Side-chain swaps in a nanobody against Pseudomonas acyl carrier protein

The target was acyl carrier protein from Pseudomonas, a small, acidic protein of the family that shuttles growing acyl chains between enzymes.

Target sequence: MDNEALRNKLNVMIAEQLGISEQEVSRGYGGYGHTLENLGADEYDIISLLMALSGEFGISISDEDAQTLDTPKAIYEYILKQTKG

Starting nanobody, numbered sequentially along the chain: QVQLVESGGGLVQPGGSLRLSCAASGFTDRIRVMAWFRQAPGKEREGVSWLRIIDGSTTYVDSVKDRFTISRHNANNTVYLQMNMLKPEDTAIYYCAARGSASRDYEPERFRYWGQGTQVTVSS

Co-folded model of the target and the binder:
């Protein structure tokens, strides 16, 4: 899967889990003020999203790593690193 | 903290109408979904209607579609449920609920704030 396809798939998953548009997710790659919490996620949403990502990409996300995954950008970069080495 | 207070319940004949109100106070600026649930005697609490704050979109359970309307008054953080063509099976305690999550998982467990409920009784 190329990087554009990965980003698009990730944006769909985040948008669906958080109940927002893919356009709103894309703005979360801008950094400041675009945390998952600011996009409308509660703690349950974040846990559920990370579990869904773990299942979809066949990866294990440690509690330590999960604490760093507070934006769409952070999640994208993490998944990219875990799946492309 | 968010506080929710329902009003407007009562006794009404079949075919009648009632309008429920839910006044929200406290830290309401992060609320993204407000909803009405109901619980009839001996049954599980079920969703009735949901309002998404950001875009005003609404959702209804099939059994109340075309009879109930959820709406919002922006100036005083009040959500309404207009209930028309009421039937005996609409008899229940009606609860206002709210949450900060924009998720479309509308199960009752996903709502953080709840009112105390208001009784609606539809009987001859």
């Amino acid at each position: 899967m190329d990087n554009e396809a990965l980003r698009n798939k990730l944006n769909v998953m985040i948008a669906e889990q958080l109940g927002i548009s893919e356009q709103e997710v894309s703005r979360g790659y801008g950094g400041y003020g675009h945390t998952l919490e600011n996009l409308g996620a509660d703690e349950y949403d974040i846990i559920s999203l990370l579990m869904a990502l773990s299942g979809e990409f066949g990866i294990s996300i440690s509690d330590e790593d999960a604490q760093t995954l507070d934006t769409p950008k952070a999640i994208y970069e993490y998944i990219l690193k875990q799946t492309k080495g | 903290q968010v506080q929710l207070v329902e009003s407007g319940g009562g006794l009404v004949q079949p075919g009648g109408s009632l309008r429920l109100s839910c006044a929200a106070s406290g830290f309401t600026d992060r609320i993204r979904v407000m909803a009405w649930f109901r619980q009839a005697p001996g049954k599980e609490r079920e969703g009735v209607s949901w309002l998404r704050i950001i875009d005003g979109s609404t959702t209804y359970v099939d059994s109340v579609k075309d009879r109930f309307t959820i709406s919002r008054h922006n100036a005083n953080n009040t959500v309404y449920l207009q209930m028309n063509m009421l039937k005996p099976e609409d008899t229940a305690i009606y609860y206002c609920a709210a949450r900060g999550s924009a998720s479309r998982d509308y199960e009752p467990e996903r709502f953080r704030y709840w009112g105390q409920g208001t009784q609606v009784t539809v009987s001859s």

The site combined the target's loop residues G19 and G40 with a charged patch at D42 and D45, beside Y44. The nanobody approached it through CDR3, along with R32 in CDR1 and R52 in CDR2. All structures and binding changes here were computed, and none was measured in a laboratory. Each design was made from, and compared with, the best one so far, called the template.

1. Given A102W/R110F, the model expected greatly diminished binding. In the template's CDR3, A102 made a backbone hydrogen bond with target G40, while R110 formed salt bridges to target D42 and D45 and lay against Y44. The new design could not be placed reliably. Added bulk and lost charge were both plausible causes.

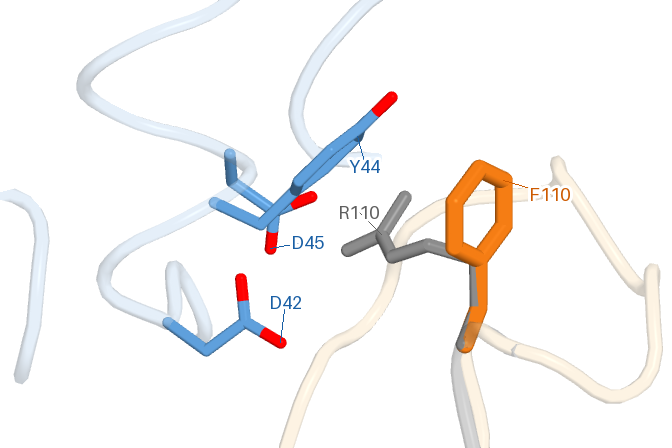
R110F overlaid on the template's pose near target D42, Y44 and D45, with the old side chain gray, the new one orange and target residues blue. Here and below, any dashes link polar atoms that lie close in one sampled model; only those that persist from model to model count as bonds in the text.

2. S103R/R110T was predicted to weaken binding sharply. S103, in CDR3, had hydrogen-bonded backbone to backbone with target L18, and threonine at 110 could not form salt bridges. With no dependable pose emerging, an arginine elsewhere in the loop did not appear to compensate.

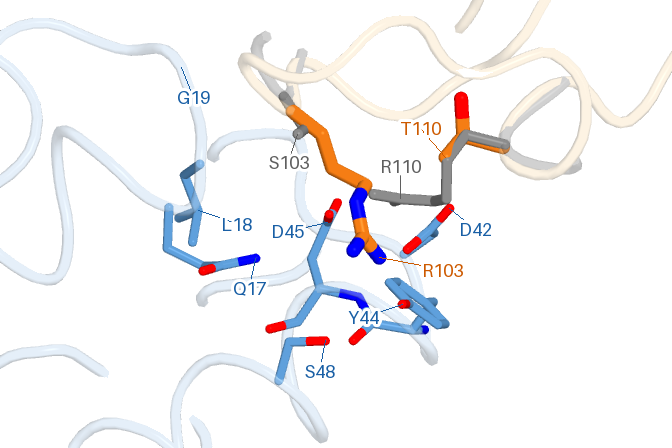
S103R/R110T overlaid on the template's pose, with target L18, D42, Y44 and D45.

3. Due to R30P/S103R, the modelled interaction was severely undermined, leaving its geometry uncertain. R30, in CDR1, had only grazed target E37 and N38. Proline may have distorted that loop, or arginine may have crowded the approach to L18.

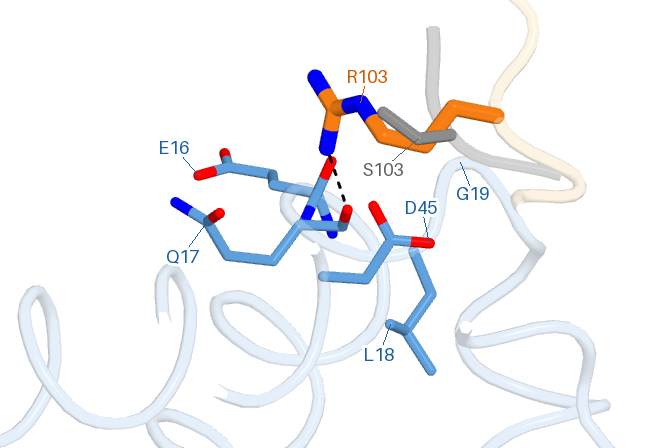
S103R beside target Q17, L18, G19 and D45.

4. With R30Q/R110H, binding was expected to fall steeply, and no clear pose was found. Histidine is shorter than arginine and mostly neutral, a poor partner for target D42 and D45. Since R30 had made little contact, position 110 was the likelier cause.

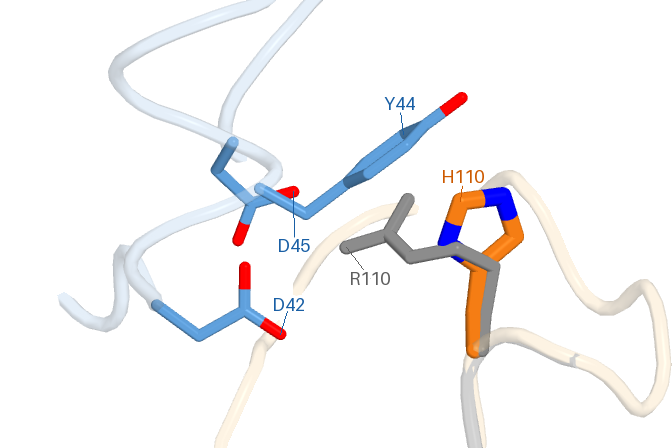
R110H overlaid on the template's pose near target D42, Y44 and D45.

5. S101V/S103Y greatly weakened predicted binding. S101, in CDR3, had rested against target D42 and hydrogen-bonded to D45. Valine removed its hydroxyl, while tyrosine put a large ring near target L18. The design had no reliable placement, and either swap could have been responsible.

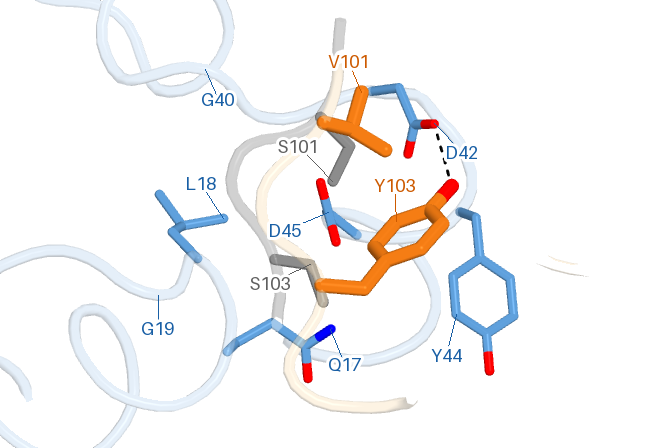
S101V/S103Y among target L18, G40, D42 and D45.

6. Due to R110S alone, the predicted interaction was badly undermined and the pose became uncertain. Serine has neither the charge to pair with target D42 and D45 nor the length to cover Y44. This isolated swap suggested that losing R110 could have sufficed to explain designs 1, 2 and 4.

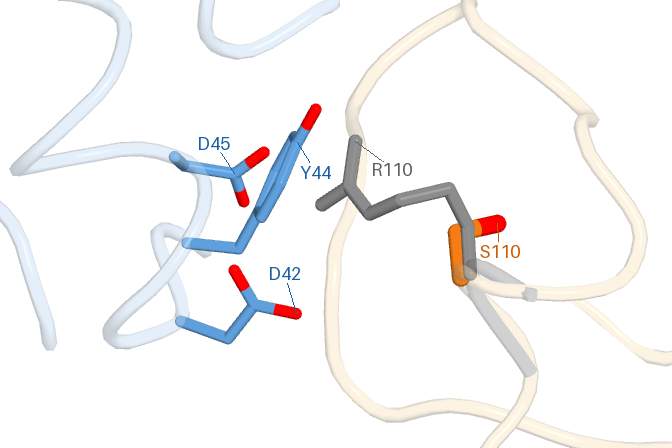
R110S overlaid on the template's pose near target D42, Y44 and D45.

7. Given A102G, the model expected improved binding. The backbone hydrogen bond at 102 moved from target G40 to L18. Nanobody R32 also left G40, gaining packing against target I20, a salt bridge with E24 and a hydrogen bond to the L39 backbone, while S101 stopped packing against D42. Glycine's small size and flexibility probably let the loops settle differently. This design became the template.

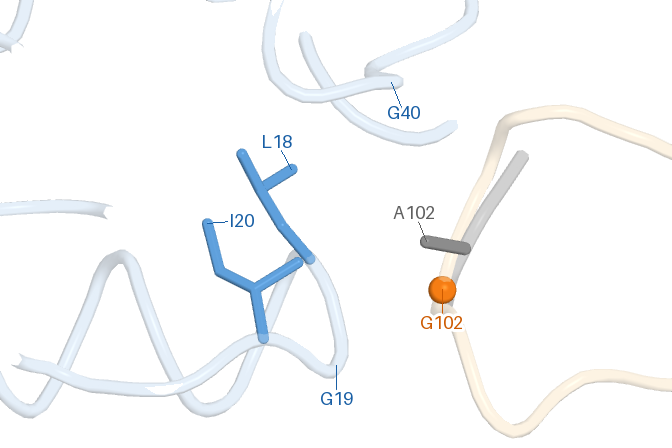
A102G beside target L18, G19, I20 and G40.

8. S103N/E109K strengthened predicted binding. N103 kept the backbone bond with target L18 and added hydrogen bonds to the Q17 backbone and to D45, as suits a compact amide. E109, in CDR3, had made no lasting contact, whereas K109 lay against target Y44, and its positive charge may have suited the acidic surroundings. Nanobody R30 also settled against target N38. Neither swap was tested alone, and both entered the template.

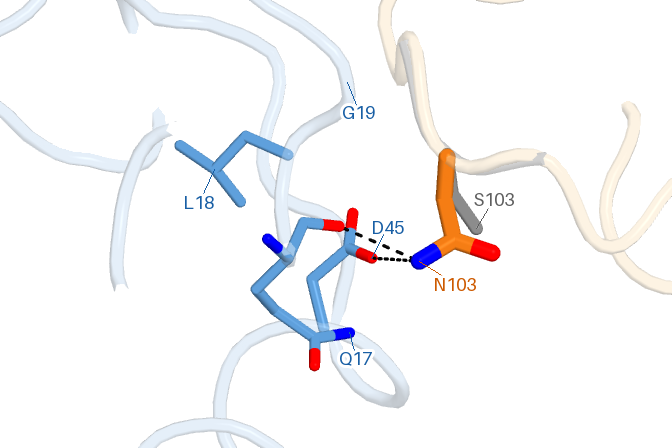
S103N among target Q17, L18, G19 and D45.

9. Due to R30Y/R52L/N103M, the modelled interaction was heavily undermined, with no trustworthy pose. All the replaced residues had made hydrogen bonds: R30 to target N38, R52 to the G19 backbone, and N103 to Q17, L18 and D45. Leucine and methionine lack comparable polar side chains, although the blame could not be apportioned.

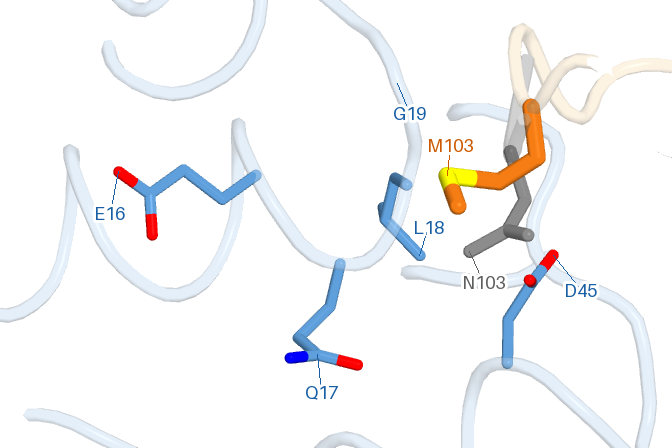
N103M beside target Q17, L18, G19 and D45.

10. With R110N, the model expected far poorer binding and could not settle on a placement. Asparagine can donate hydrogen bonds, but it is short and uncharged. As with serine, polarity alone seemed unable to replace arginine's hold on target D42, D45 and Y44.

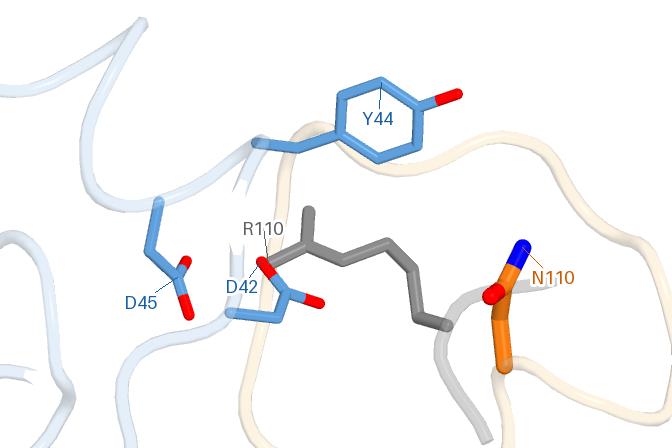
R110N near target D42, Y44 and D45.

11. R30S/G100R/R104Y was predicted to strengthen binding. S30 gave up the contact with target N38. In CDR3, R100 only brushed target G40, where glycine had skimmed L39 and G40, and Y104 lightly touched G19, where arginine had made no regular contact. These contacts did not explain the gain. All three swaps were carried into the template.

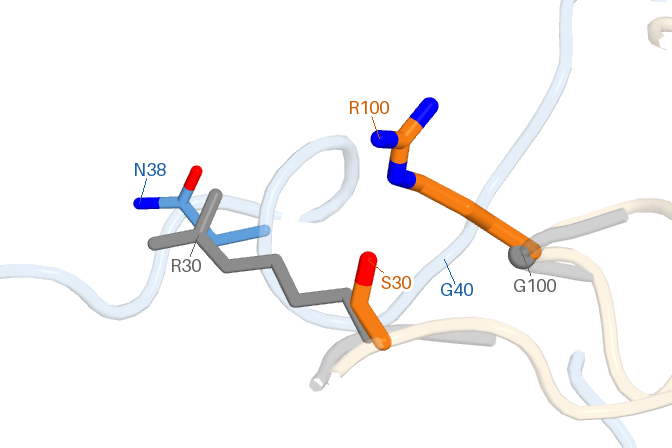
R30S/G100R with target N38 and G40.

12. Due to R32F/S101R, the predicted interaction was deeply undermined and no pose was well supported. Phenylalanine might have packed against target I20, but could not reproduce R32's bonds to E24 and the L39 backbone. S101 had been hydrogen-bonding to the target's G40 backbone and D45, in a space perhaps too tight for arginine.

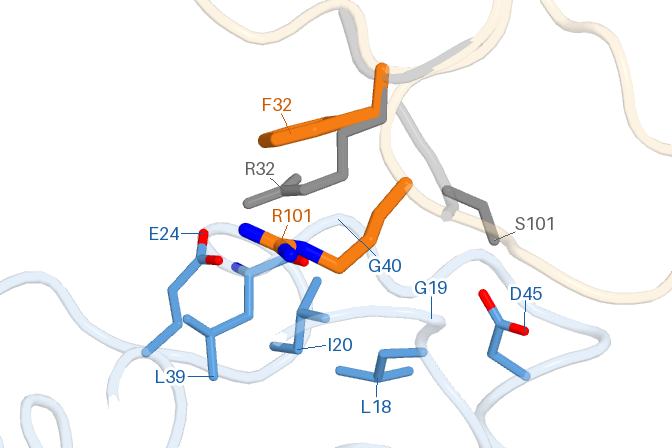
R32F/S101R overlaid on the template's pose, with target I20, E24, L39, G40 and D45.

13. Given R100H/N103D/R110K, the model expected much weaker binding, with no clear placement. R100 had only skirted target G40. Aspartate at 103 lacked the amide that could donate a bond to the target's Q17 backbone, and brought negative charge near D45. Lysine kept the charge at 110 but not arginine's broad, forked tip. The combination left open whether lysine alone would serve.

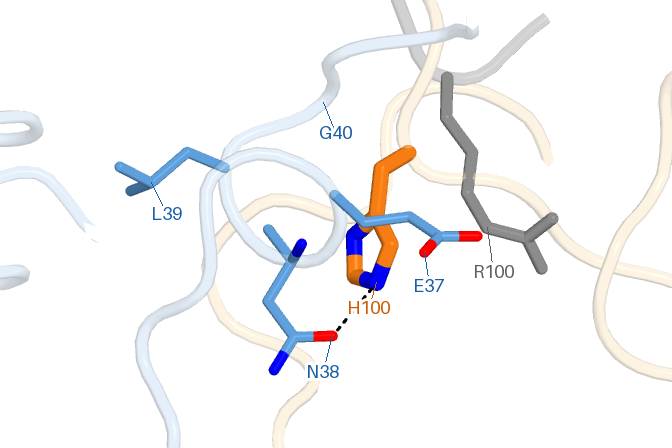
R100H beside target E37, N38, L39 and G40.

14. R32S/G102R/N103D drastically weakened modelled binding and left the pose unresolved. Serine was probably too short to reach target I20 and E24. Arginine added bulk where glycine had bonded to the L18 backbone, and aspartate again faced an acidic surface. Any of these could have contributed.

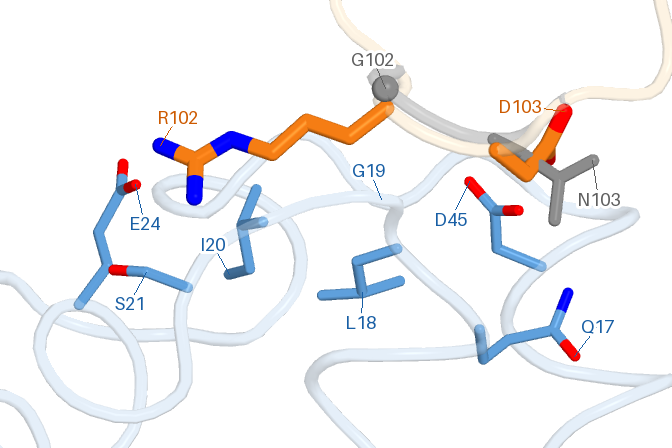
G102R/N103D overlaid on the template's pose, with target Q17, L18, G19, E24 and D45.

15. Due to R52V, the predicted interaction was severely undermined, and the nanobody had no dependable position. R52's hydrogen bond to the target's G19 backbone looked modest, yet short, nonpolar valine could not supply it. That bond, or arginine's support of the neighboring loops, appeared important, and its loss might also have explained design 9.

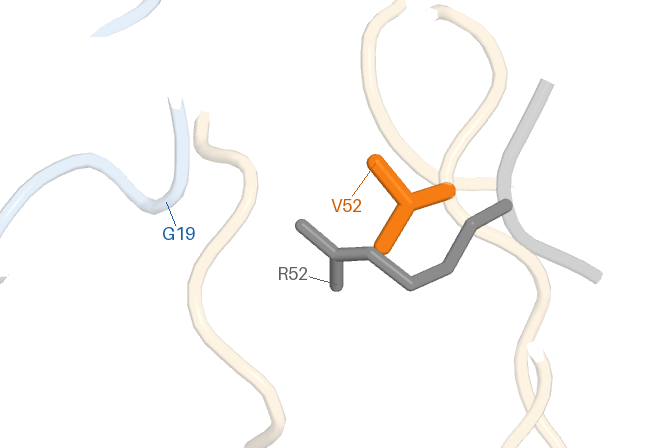
R52V near target G19.

16. With S101G/N103G, binding was expected to diminish greatly, and no convincing pose remained. Glycine could in principle keep the backbone bonds to target G40 and L18, but not the side-chain bonds to D45 and Q17. Three consecutive glycines may also have made CDR3 too flexible.

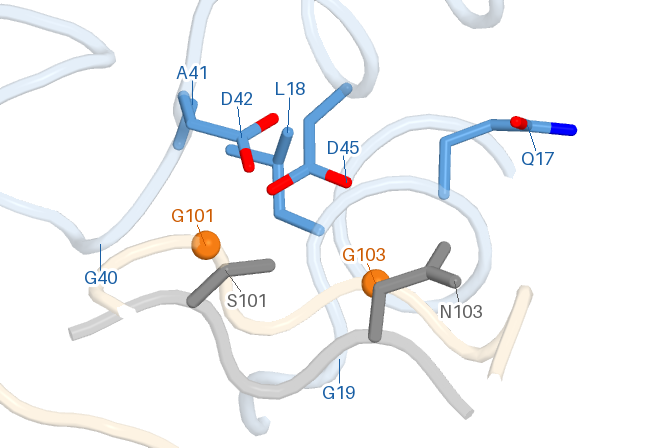
S101G/N103G among target Q17, L18, G40 and D45.

The best design overall was design 11, carrying R30S/G100R/A102G/S103N/R104Y/E109K. It had a confidently modelled interface and was predicted to bind far better than the starting nanobody.

Final sequence: QVQLVESGGGLVQPGGSLRLSCAASGFTDSIRVMAWFRQAPGKEREGVSWLRIIDGSTTYVDSVKDRFTISRHNANNTVYLQMNMLKPEDTAIYYCAARRSGNYDYEPKRFRYWGQGTQVTVSS

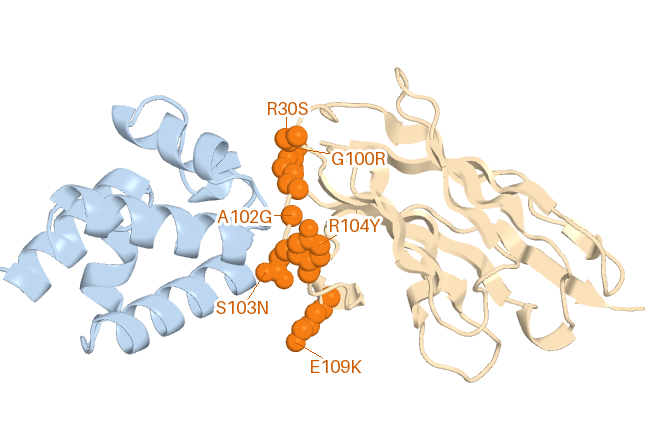
The whole final complex, with the target pale blue, the nanobody pale orange and side chains that differ from the start as orange spheres.

Against this target, the predictions favored long, positively charged side chains around a compact stretch of CDR3. The clearest needs, shown by single swaps, were arginine at 110, facing target D42, D45 and Y44, and arginine at 52, reaching the G19 backbone. Arginine at 32 engaged target I20, E24 and L39, although it was only ever replaced alongside other residues.

Within CDR3, the predictions favored a small hydroxyl at 101 for target D45, glycine at 102 against the L18 backbone, and a neutral amide at 103 for the Q17 backbone, with lysine at 109 lying on Y44. Of the retained swaps, only A102G was shown to help by itself. Positions 30, 100 and 104 made little direct contact, so their roles remained unclear.

The predictions argued most firmly against short, uncharged replacements for R52 and R110. Less certainly, because those swaps came in combinations, they disfavored replacing R32, adding bulk at 101 to 103, putting an acid at 103, or stripping the side chains from both 101 and 103.